Q: The target is Notchless-like protein, and the binder is a 63-residue minibinder.
Target sequence: MRPERLVSGSDDFTLCLYEPSTSKTPITRMTGHVQLVNQVVFSPDGRYILSASFDKSIKLWDGCKGTFLATLRGHVGPVYQVSWSADSRMFVSGSKDSTLKVWDLRTRKLKVDLPGHSDEVFTVDWSPDGSTVVSGGKDRVLKLWRH
Starting binder, the first incumbent: GSENLELVVETPIEDLPEITEEEAEELARELKKAPIPLVFKYKDEEGVHVIVINENANLHPVR

Here is the predicted structure of the unmutated complex.
């Protein structure tokens, strides 16, 4: 089932949540990031939105209303990509600081700090079954991380 | 199993075996279980893509 909602970015570092079948105007404007947003993604269950930004933060938003819930800090460089676990309980991030970090949704805190790569981490993806994380970086190396 | 994620594969992307996009689509539809992850790359008009097959799931990282 495809979600009916979209999130778009703007040059002013805001995001807009839309439901195009209902209206051309956004459900809400999602403000708070102070630099470019590199990625925005819905949780698999549709209840949450994550945004990853050059401002070194990840922000968590309500997936239905687009209201701000939390800022997740810990990276010391831009956050390039985030990926949800399939059960919507955790997510992984990759950053210019060359690390991957795993975050717990319930606590909204860092759970695991992975050693990462020898250079920037551009790509992270969490397997549909939850067992495996893949990462790719500027060092041109692919890494798989598994339980 | 372990609750911690541990590094299990580390490989230069250039060393990945290359398959066609059609082969990648076929592999994605026909799940194969293997005792170690199988990793391939394929190219399309947007660039290089990676497909991972392991005991639990396929992964399709972007770029």
Every structure and every verdict on binding here is computed; none of it comes from an experiment. The first variant makes two changes, L to I at position 7 in the binder's first strand and N to K at position 58 in its fourth. How does it fare?

A: Computed binding goes down, so the incumbent stays. The model can't place either binder reliably on the target, so there are no trustworthy contacts to compare. L to I keeps a greasy side chain of the same size and alters only its branching, while N to K adds a positive charge. The drop belongs to the pair, and the contacts don't explain it.

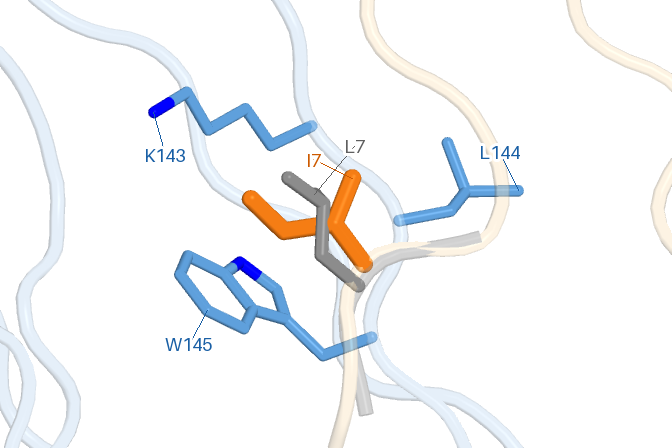
Close-up of L7I, with the old side chain in gray, the new one in orange and target residues K143, L144 and W145 in blue. The close-ups each come from a single predicted structure, whose polar contacts are dashed; only those that persist from model to model count as bonds in the text.

Q: Next, E to D at position 10 in strand 1 comes with H to Y at position 60 in strand 4. What do the predictions say?

A: Computed binding holds level, and neither change is kept. E to D preserves the negative charge on a shorter side chain; H to Y swaps one aromatic ring for another that carries a hydroxyl. Both are fairly conservative, which may be why the score hardly moves, but without a dependable pose before or after, that stays a guess.

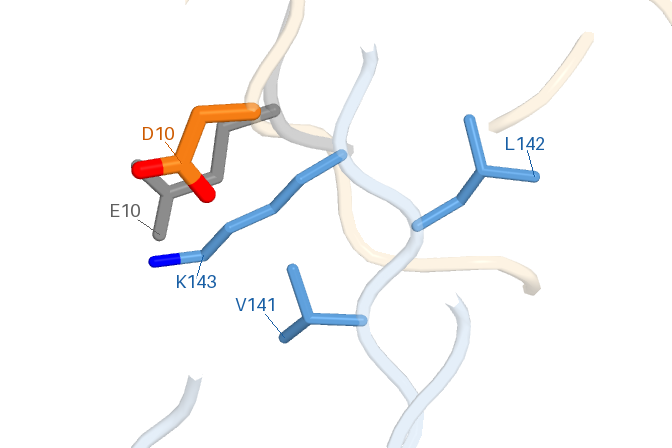
Close-up of E10D beside target residues V141, L142 and K143.

Q: Two neighbors change together now: N to D at position 54, at the end of strand 3, and E to D at position 55, in the loop that follows. Does the added negative charge matter?

A: By the score, this variant is neither superior nor inferior, and the incumbent remains. The old contacts are unresolved. In the variant, both binder aspartates sit near the target's D129, which is also negative. Like charges repel, so this is probably not a helpful arrangement, yet the predictions show no clear penalty for it.

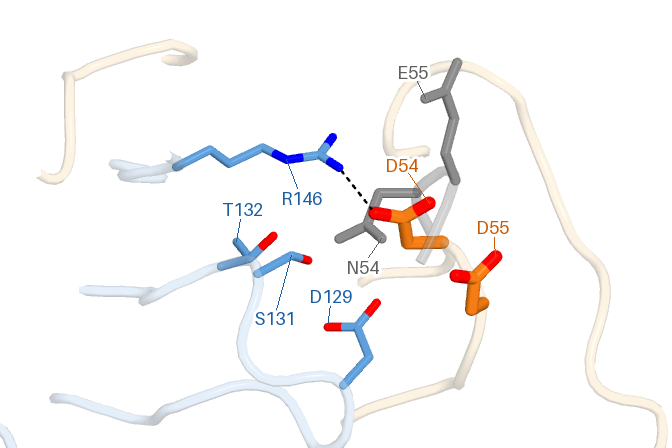
Close-up of N54D and E55D near target residues D129, S131, T132 and R146.

Q: At the start of the binder, L becomes I at position 5, in the leading loop, and E becomes D at position 6, where strand 1 begins. What happens?

A: Nothing the score can separate from the incumbent, which therefore stays. One change reshapes a hydrophobic side chain without altering its size, and the other shortens an acid while keeping its charge. Such mild swaps could plausibly cancel or simply not register; the unresolved poses can't say which.

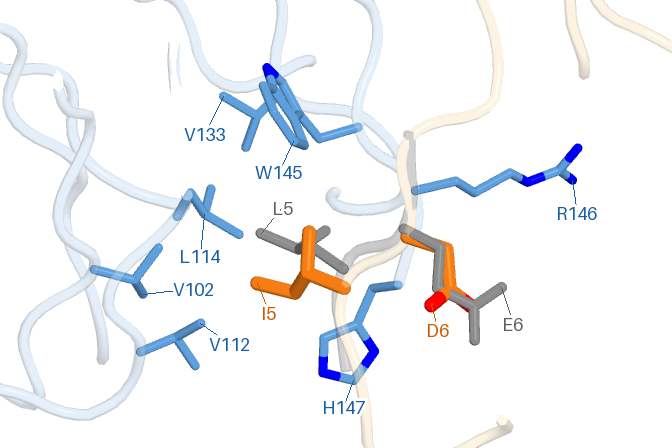
Close-up of L5I and E6D with target residues V102, V112, L114, V133, W145, R146 and H147.

Q: A triple variant follows: L to F at position 7 in strand 1, P to E at position 37 in a loop, and V to A at position 39 in strand 2. How does it compare?

A: It is inferior by the score, and all three changes are dropped. Position 7 gains a bulky aromatic ring, position 37 trades a nonpolar side chain for a charged one, and position 39 loses hydrophobic bulk. Any of these might disturb packing, but no reliable contacts exist on either side of the comparison, and the blame can't be divided.

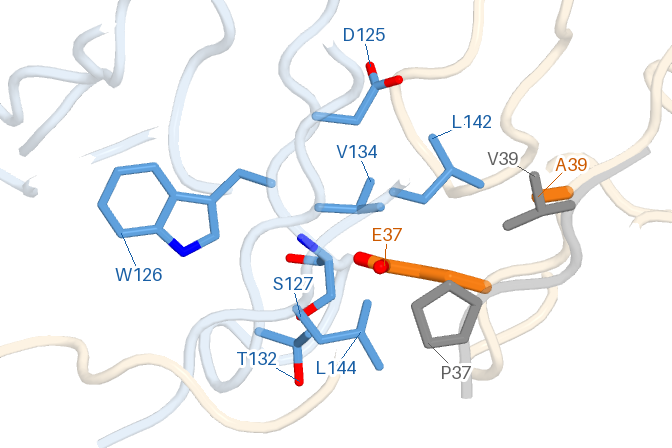
Close-up of P37E and V39A, with the old binder laid onto the new pose and target residues D125, W126, S127, T132, V134, L142 and L144 shown.

Q: What if the binder sheds negative charge? This variant has E to L at position 10 in strand 1, E to A at position 14 in the loop after it, and N to Y at position 58 in strand 4.

A: Computed binding falls, so the incumbent is unchanged. Two acids disappear, and position 58 receives a large aromatic side chain. The target strand drawn near position 10 includes the positively charged K143, so losing the acid there may cost some attraction. That is only an inference, since neither pose is dependable and three changes arrive together.

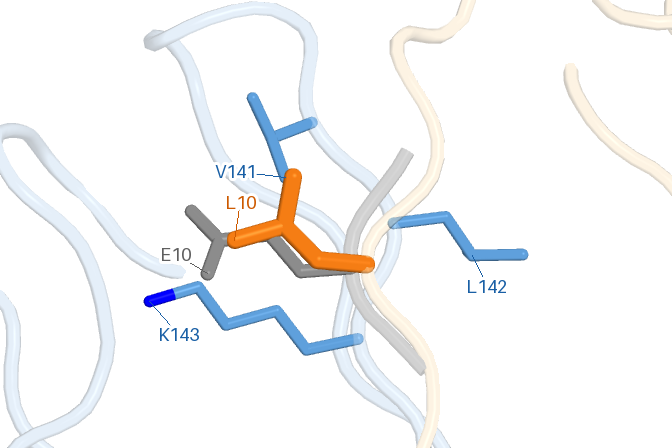
Close-up of E10L beside target residues V141, L142 and K143.

Q: L to I at position 7 returns, this time with E to I at position 10. Both lie in strand 1. Is that pairing any different?

A: The pair is inferior by the score and goes no further. Position 7 stays hydrophobic, whereas position 10 again gives up its negative charge for a greasy side chain. The loss of charge is the larger chemical shift and may matter more, but the variant doesn't isolate it, and the contacts remain unresolved.

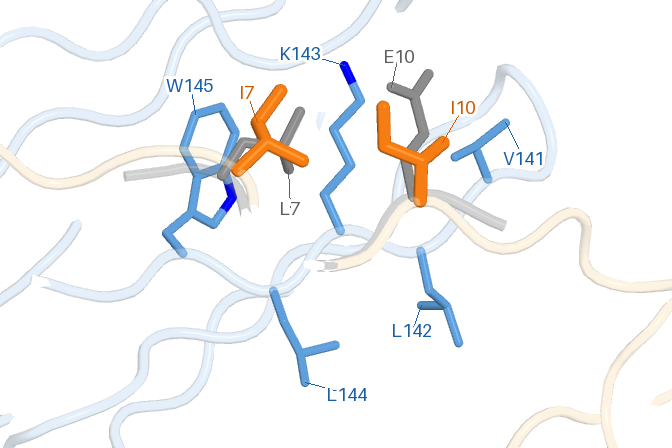
Close-up of L7I and E10I with target residues V141, L142, K143, L144 and W145.

Q: Now V to Y at position 39 in strand 2 and V to N at position 62 in the loop near the binder's end. Where does that leave the design?

A: With the same incumbent, because computed binding goes down. Y is much larger than V and brings a hydroxyl, while N replaces a hydrophobic side chain with a polar one. Either could spoil a greasy contact. No trustworthy pose shows whether one does.

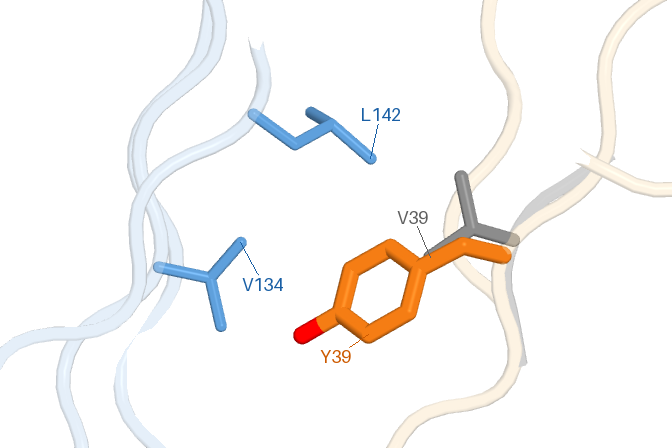
Close-up of V39Y, with the old binder laid onto the new pose and target residues V134 and L142 shown.

Q: Position 7 changes again, from L to V, alongside L to M at position 59 in strand 4. Does a smaller side chain serve there?

A: The score stays about level, so neither change is adopted. This time the variant shows something at position 7: V7 rests against the target's K143 and W145. M59 makes no lasting contact with the target. V is still hydrophobic, which probably lets it use that surface, but with the incumbent's own contacts unknown, there is no gain or loss to measure.

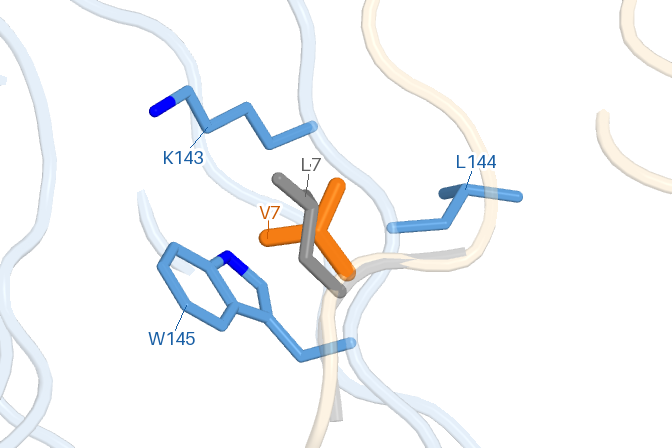
Close-up of L7V against target residues K143, L144 and W145.

Q: Two more strand 1 changes come next, E to D at position 6 and V to I at position 8. Is there any effect?

A: Computed binding is essentially unmoved, and the incumbent holds. D6 keeps the acid's charge, and I8 is only slightly larger than V, so the chemistry is close to what it was. That fits a flat result, though the poses are too uncertain to test the idea.

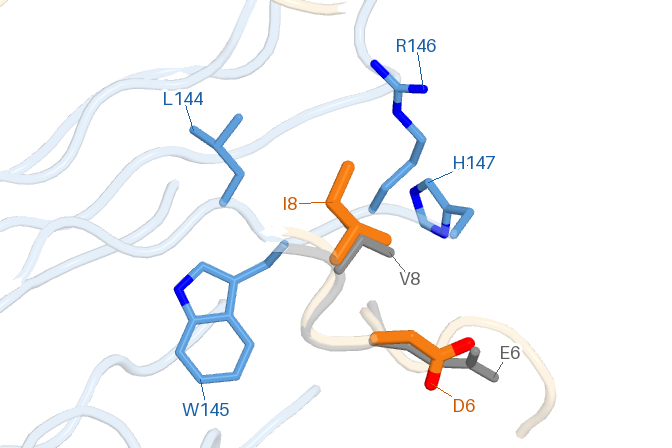
Close-up of V8I and E6D near target residues L144, W145, R146 and H147.

Q: This variant combines L to M at position 5 in the leading loop, L to I at position 7 in strand 1, and H to W at position 60 in strand 4. What does the combination do?

A: Computed binding goes up by a large margin, and the variant becomes the incumbent with all three changes. The old contacts are unresolved, but the new ones can be read. M5 packs against the target's L114, V133, W145, R146 and H147, and I7 against K143 and W145. W60 hydrogen-bonds with D125 and lies over D125, W126, S127, P128, T132, V133 and V134. W offers a broad aromatic surface, which likely helps it cover so many residues. Still, the gain belongs to the trio, since no variant separates them.

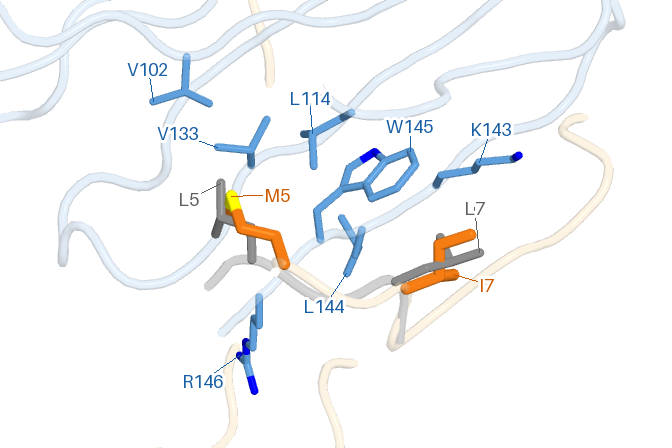
Close-up of L5M and L7I with target residues V102, L114, V133, K143, L144, W145 and R146.

Q: Against that new incumbent, V goes to I at position 52 in strand 3, and P goes to R at position 61 at the end of strand 4. How does this one score?

A: It is superior by the score, and both changes carry forward. V52 has no lasting target contact; I52 packs against the target's V134, plausibly because its extra carbon extends its reach. Position 61 only grazes D125 before and after. The unchanged binder residue E14 also gains a salt bridge with the target's R140, so the improvement can't be pinned on I52 alone.

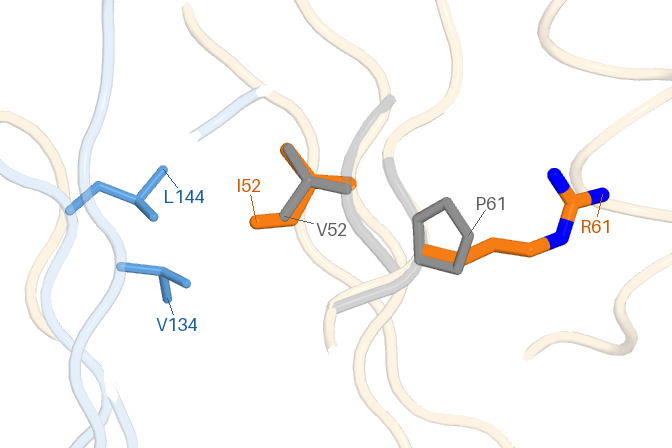
Close-up of V52I and P61R with target residues V134 and L144.

Q: Two loop positions are next: E to D at position 3 and I to G at position 36. Does the shorter acid change anything?

A: Computed binding goes up again, and the variant is the new incumbent, keeping D3 and G36. E3 makes only slight contact with the target's K111, V112 and H147, whereas D3 settles against K111. A negative side chain beside a positive one is a sensible match. Position 36 has no steady contact with the target in either form, so the contacts are silent on what G36 contributes.

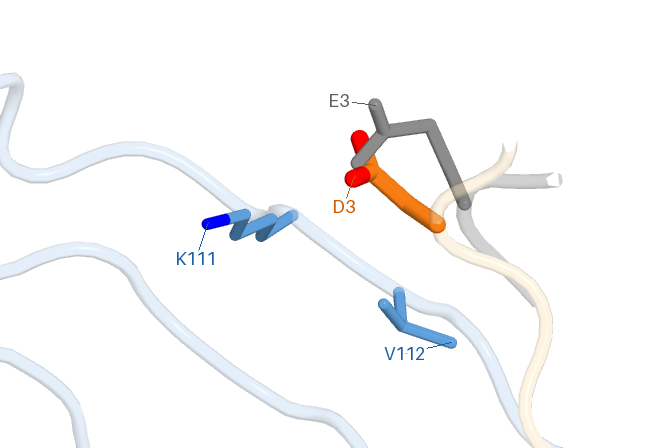
Close-up of E3D beside target residues K111 and V112.

Q: Methionine now enters twice, as E to M at position 6 in strand 1 and I to M at position 13 in the loop after that strand. What is the verdict?

A: There is no real difference by the score, so the incumbent keeps E6 and I13. Position 6 holds its backbone-to-backbone hydrogen bond with the target's R146 whichever side chain it carries. Position 13 likewise keeps its backbone bond to R140 and its packing on R140 and L142, but M13 loses the contact with V141 that I13 makes. Most of the interface at these positions survives, which probably explains the level result.

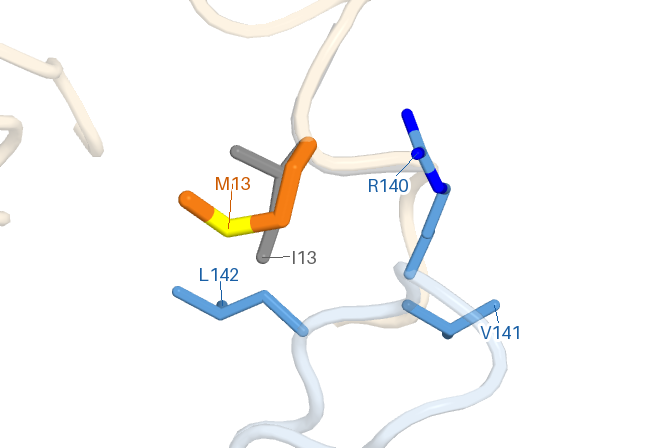
Close-up of I13M with target residues R140, V141 and L142.

Q: Consider three changes at once: E to L at position 10 in strand 1, I to F at position 13 in the following loop, and P to N at position 37 in another loop. What becomes of the contacts?

A: This variant is far inferior by the score, and the incumbent stands. E10 packs on the target's K143 and forms a salt bridge with it; L10 packs on K143 and V141 but can't form that bridge. F13 keeps the backbone bond to R140 and the packing on R140 and L142, yet drops V141. N37 still touches L144 but no longer R146. Losing the charge pair at K143 is a likely cost, though the three changes share the result.

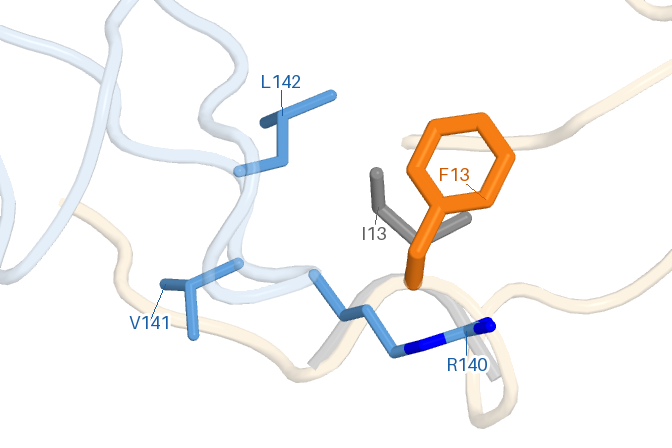
Close-up of I13F with target residues R140, V141 and L142.

Q: V to L at position 9 in strand 1 joins two changes at the tail, V to E at position 62 and R to M at position 63. Does the interface tolerate them?

A: Computed binding drops sharply, and none of the three is retained. L9 preserves both the backbone bond to the target's L144 and the packing on it. V62 packs on V134, but E62 merely skims T123. Position 63 has only glancing contacts either way. Elsewhere, I52 gains packing on L144, while T11 loses its packing on L142, E55 its salt bridge with R146, and W60 its hydrogen bond with D125. A charged side chain suits a greasy neighbor like V134 poorly, which may be part of the trouble.

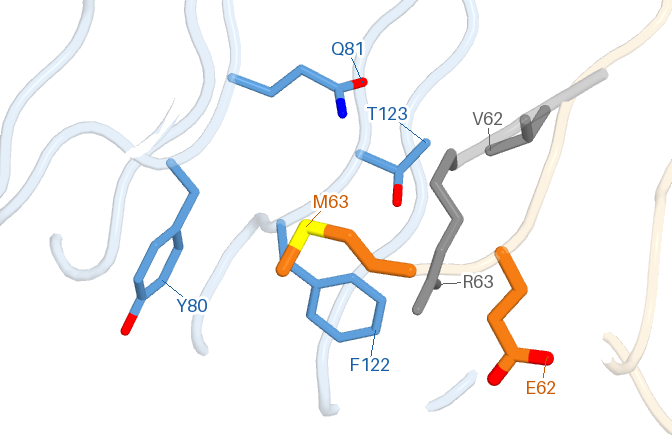
Close-up of R63M and V62E, with the old binder laid onto the new pose and target residues Y80, Q81, F122 and T123 shown.

Q: Which design is the overall best, and what does it carry?

A: The best is the incumbent that gained D3 and G36. It also carries M5, I7, I52, W60 and R61, and it is far superior to the starting design by the score.
Final binder: GSDNMEIVVETPIEDLPEITEEEAEELARELKKAPGPLVFKYKDEEGVHVIIINENANLWRVR

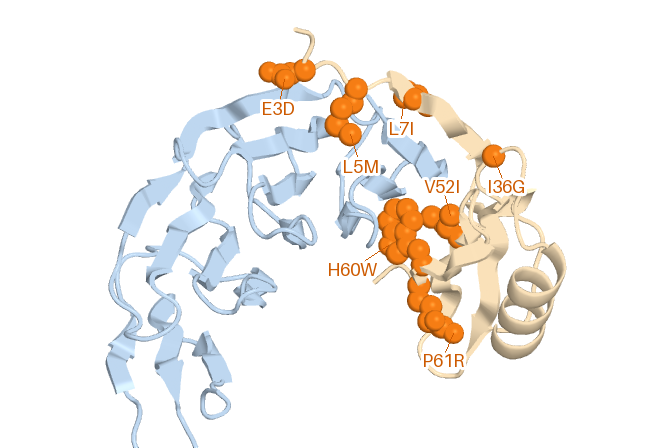
The whole final complex, with the target in pale blue, the binder in pale orange and the side chains that differ from the start as orange spheres.

Q: So what does this target want from a binder?

A: The predictions favor a first strand that pairs with the target's 140–146 stretch through its backbone, with positions 6, 8, 9, 11 and 13 making those bonds. At position 6 the side chain seems flexible, since D and M both score level. Position 10 is best kept acidic to face K143: D holds level, while every variant with L or I there scores worse, always alongside other changes.

Hydrophobic side chains suit positions 5 and 7, where M5 and I7 pack around W145. I7 also appears in two inferior variants, so its value seems to depend on its partners. At position 60, W covers the patch from D125 to V134; Y, tested before the pose is resolved, brings no gain. I52 and V62 add packing on V134, and polar N or charged E at 62 appears only in inferior variants. V39 packs on L142, and both A and Y there accompany losses.

An acid at position 3 suits K111, and E55 pairs with R146. N54 hydrogen-bonds with D129, so a neutral polar side chain looks more sensible there than another acid, although the variant with D at both 54 and 55 scores level. P37 packs on L144 and R146, and variants replacing it with E or N score worse in company. Overall, the predictions advise against giving up the acid opposite K143 or putting polar groups against V134.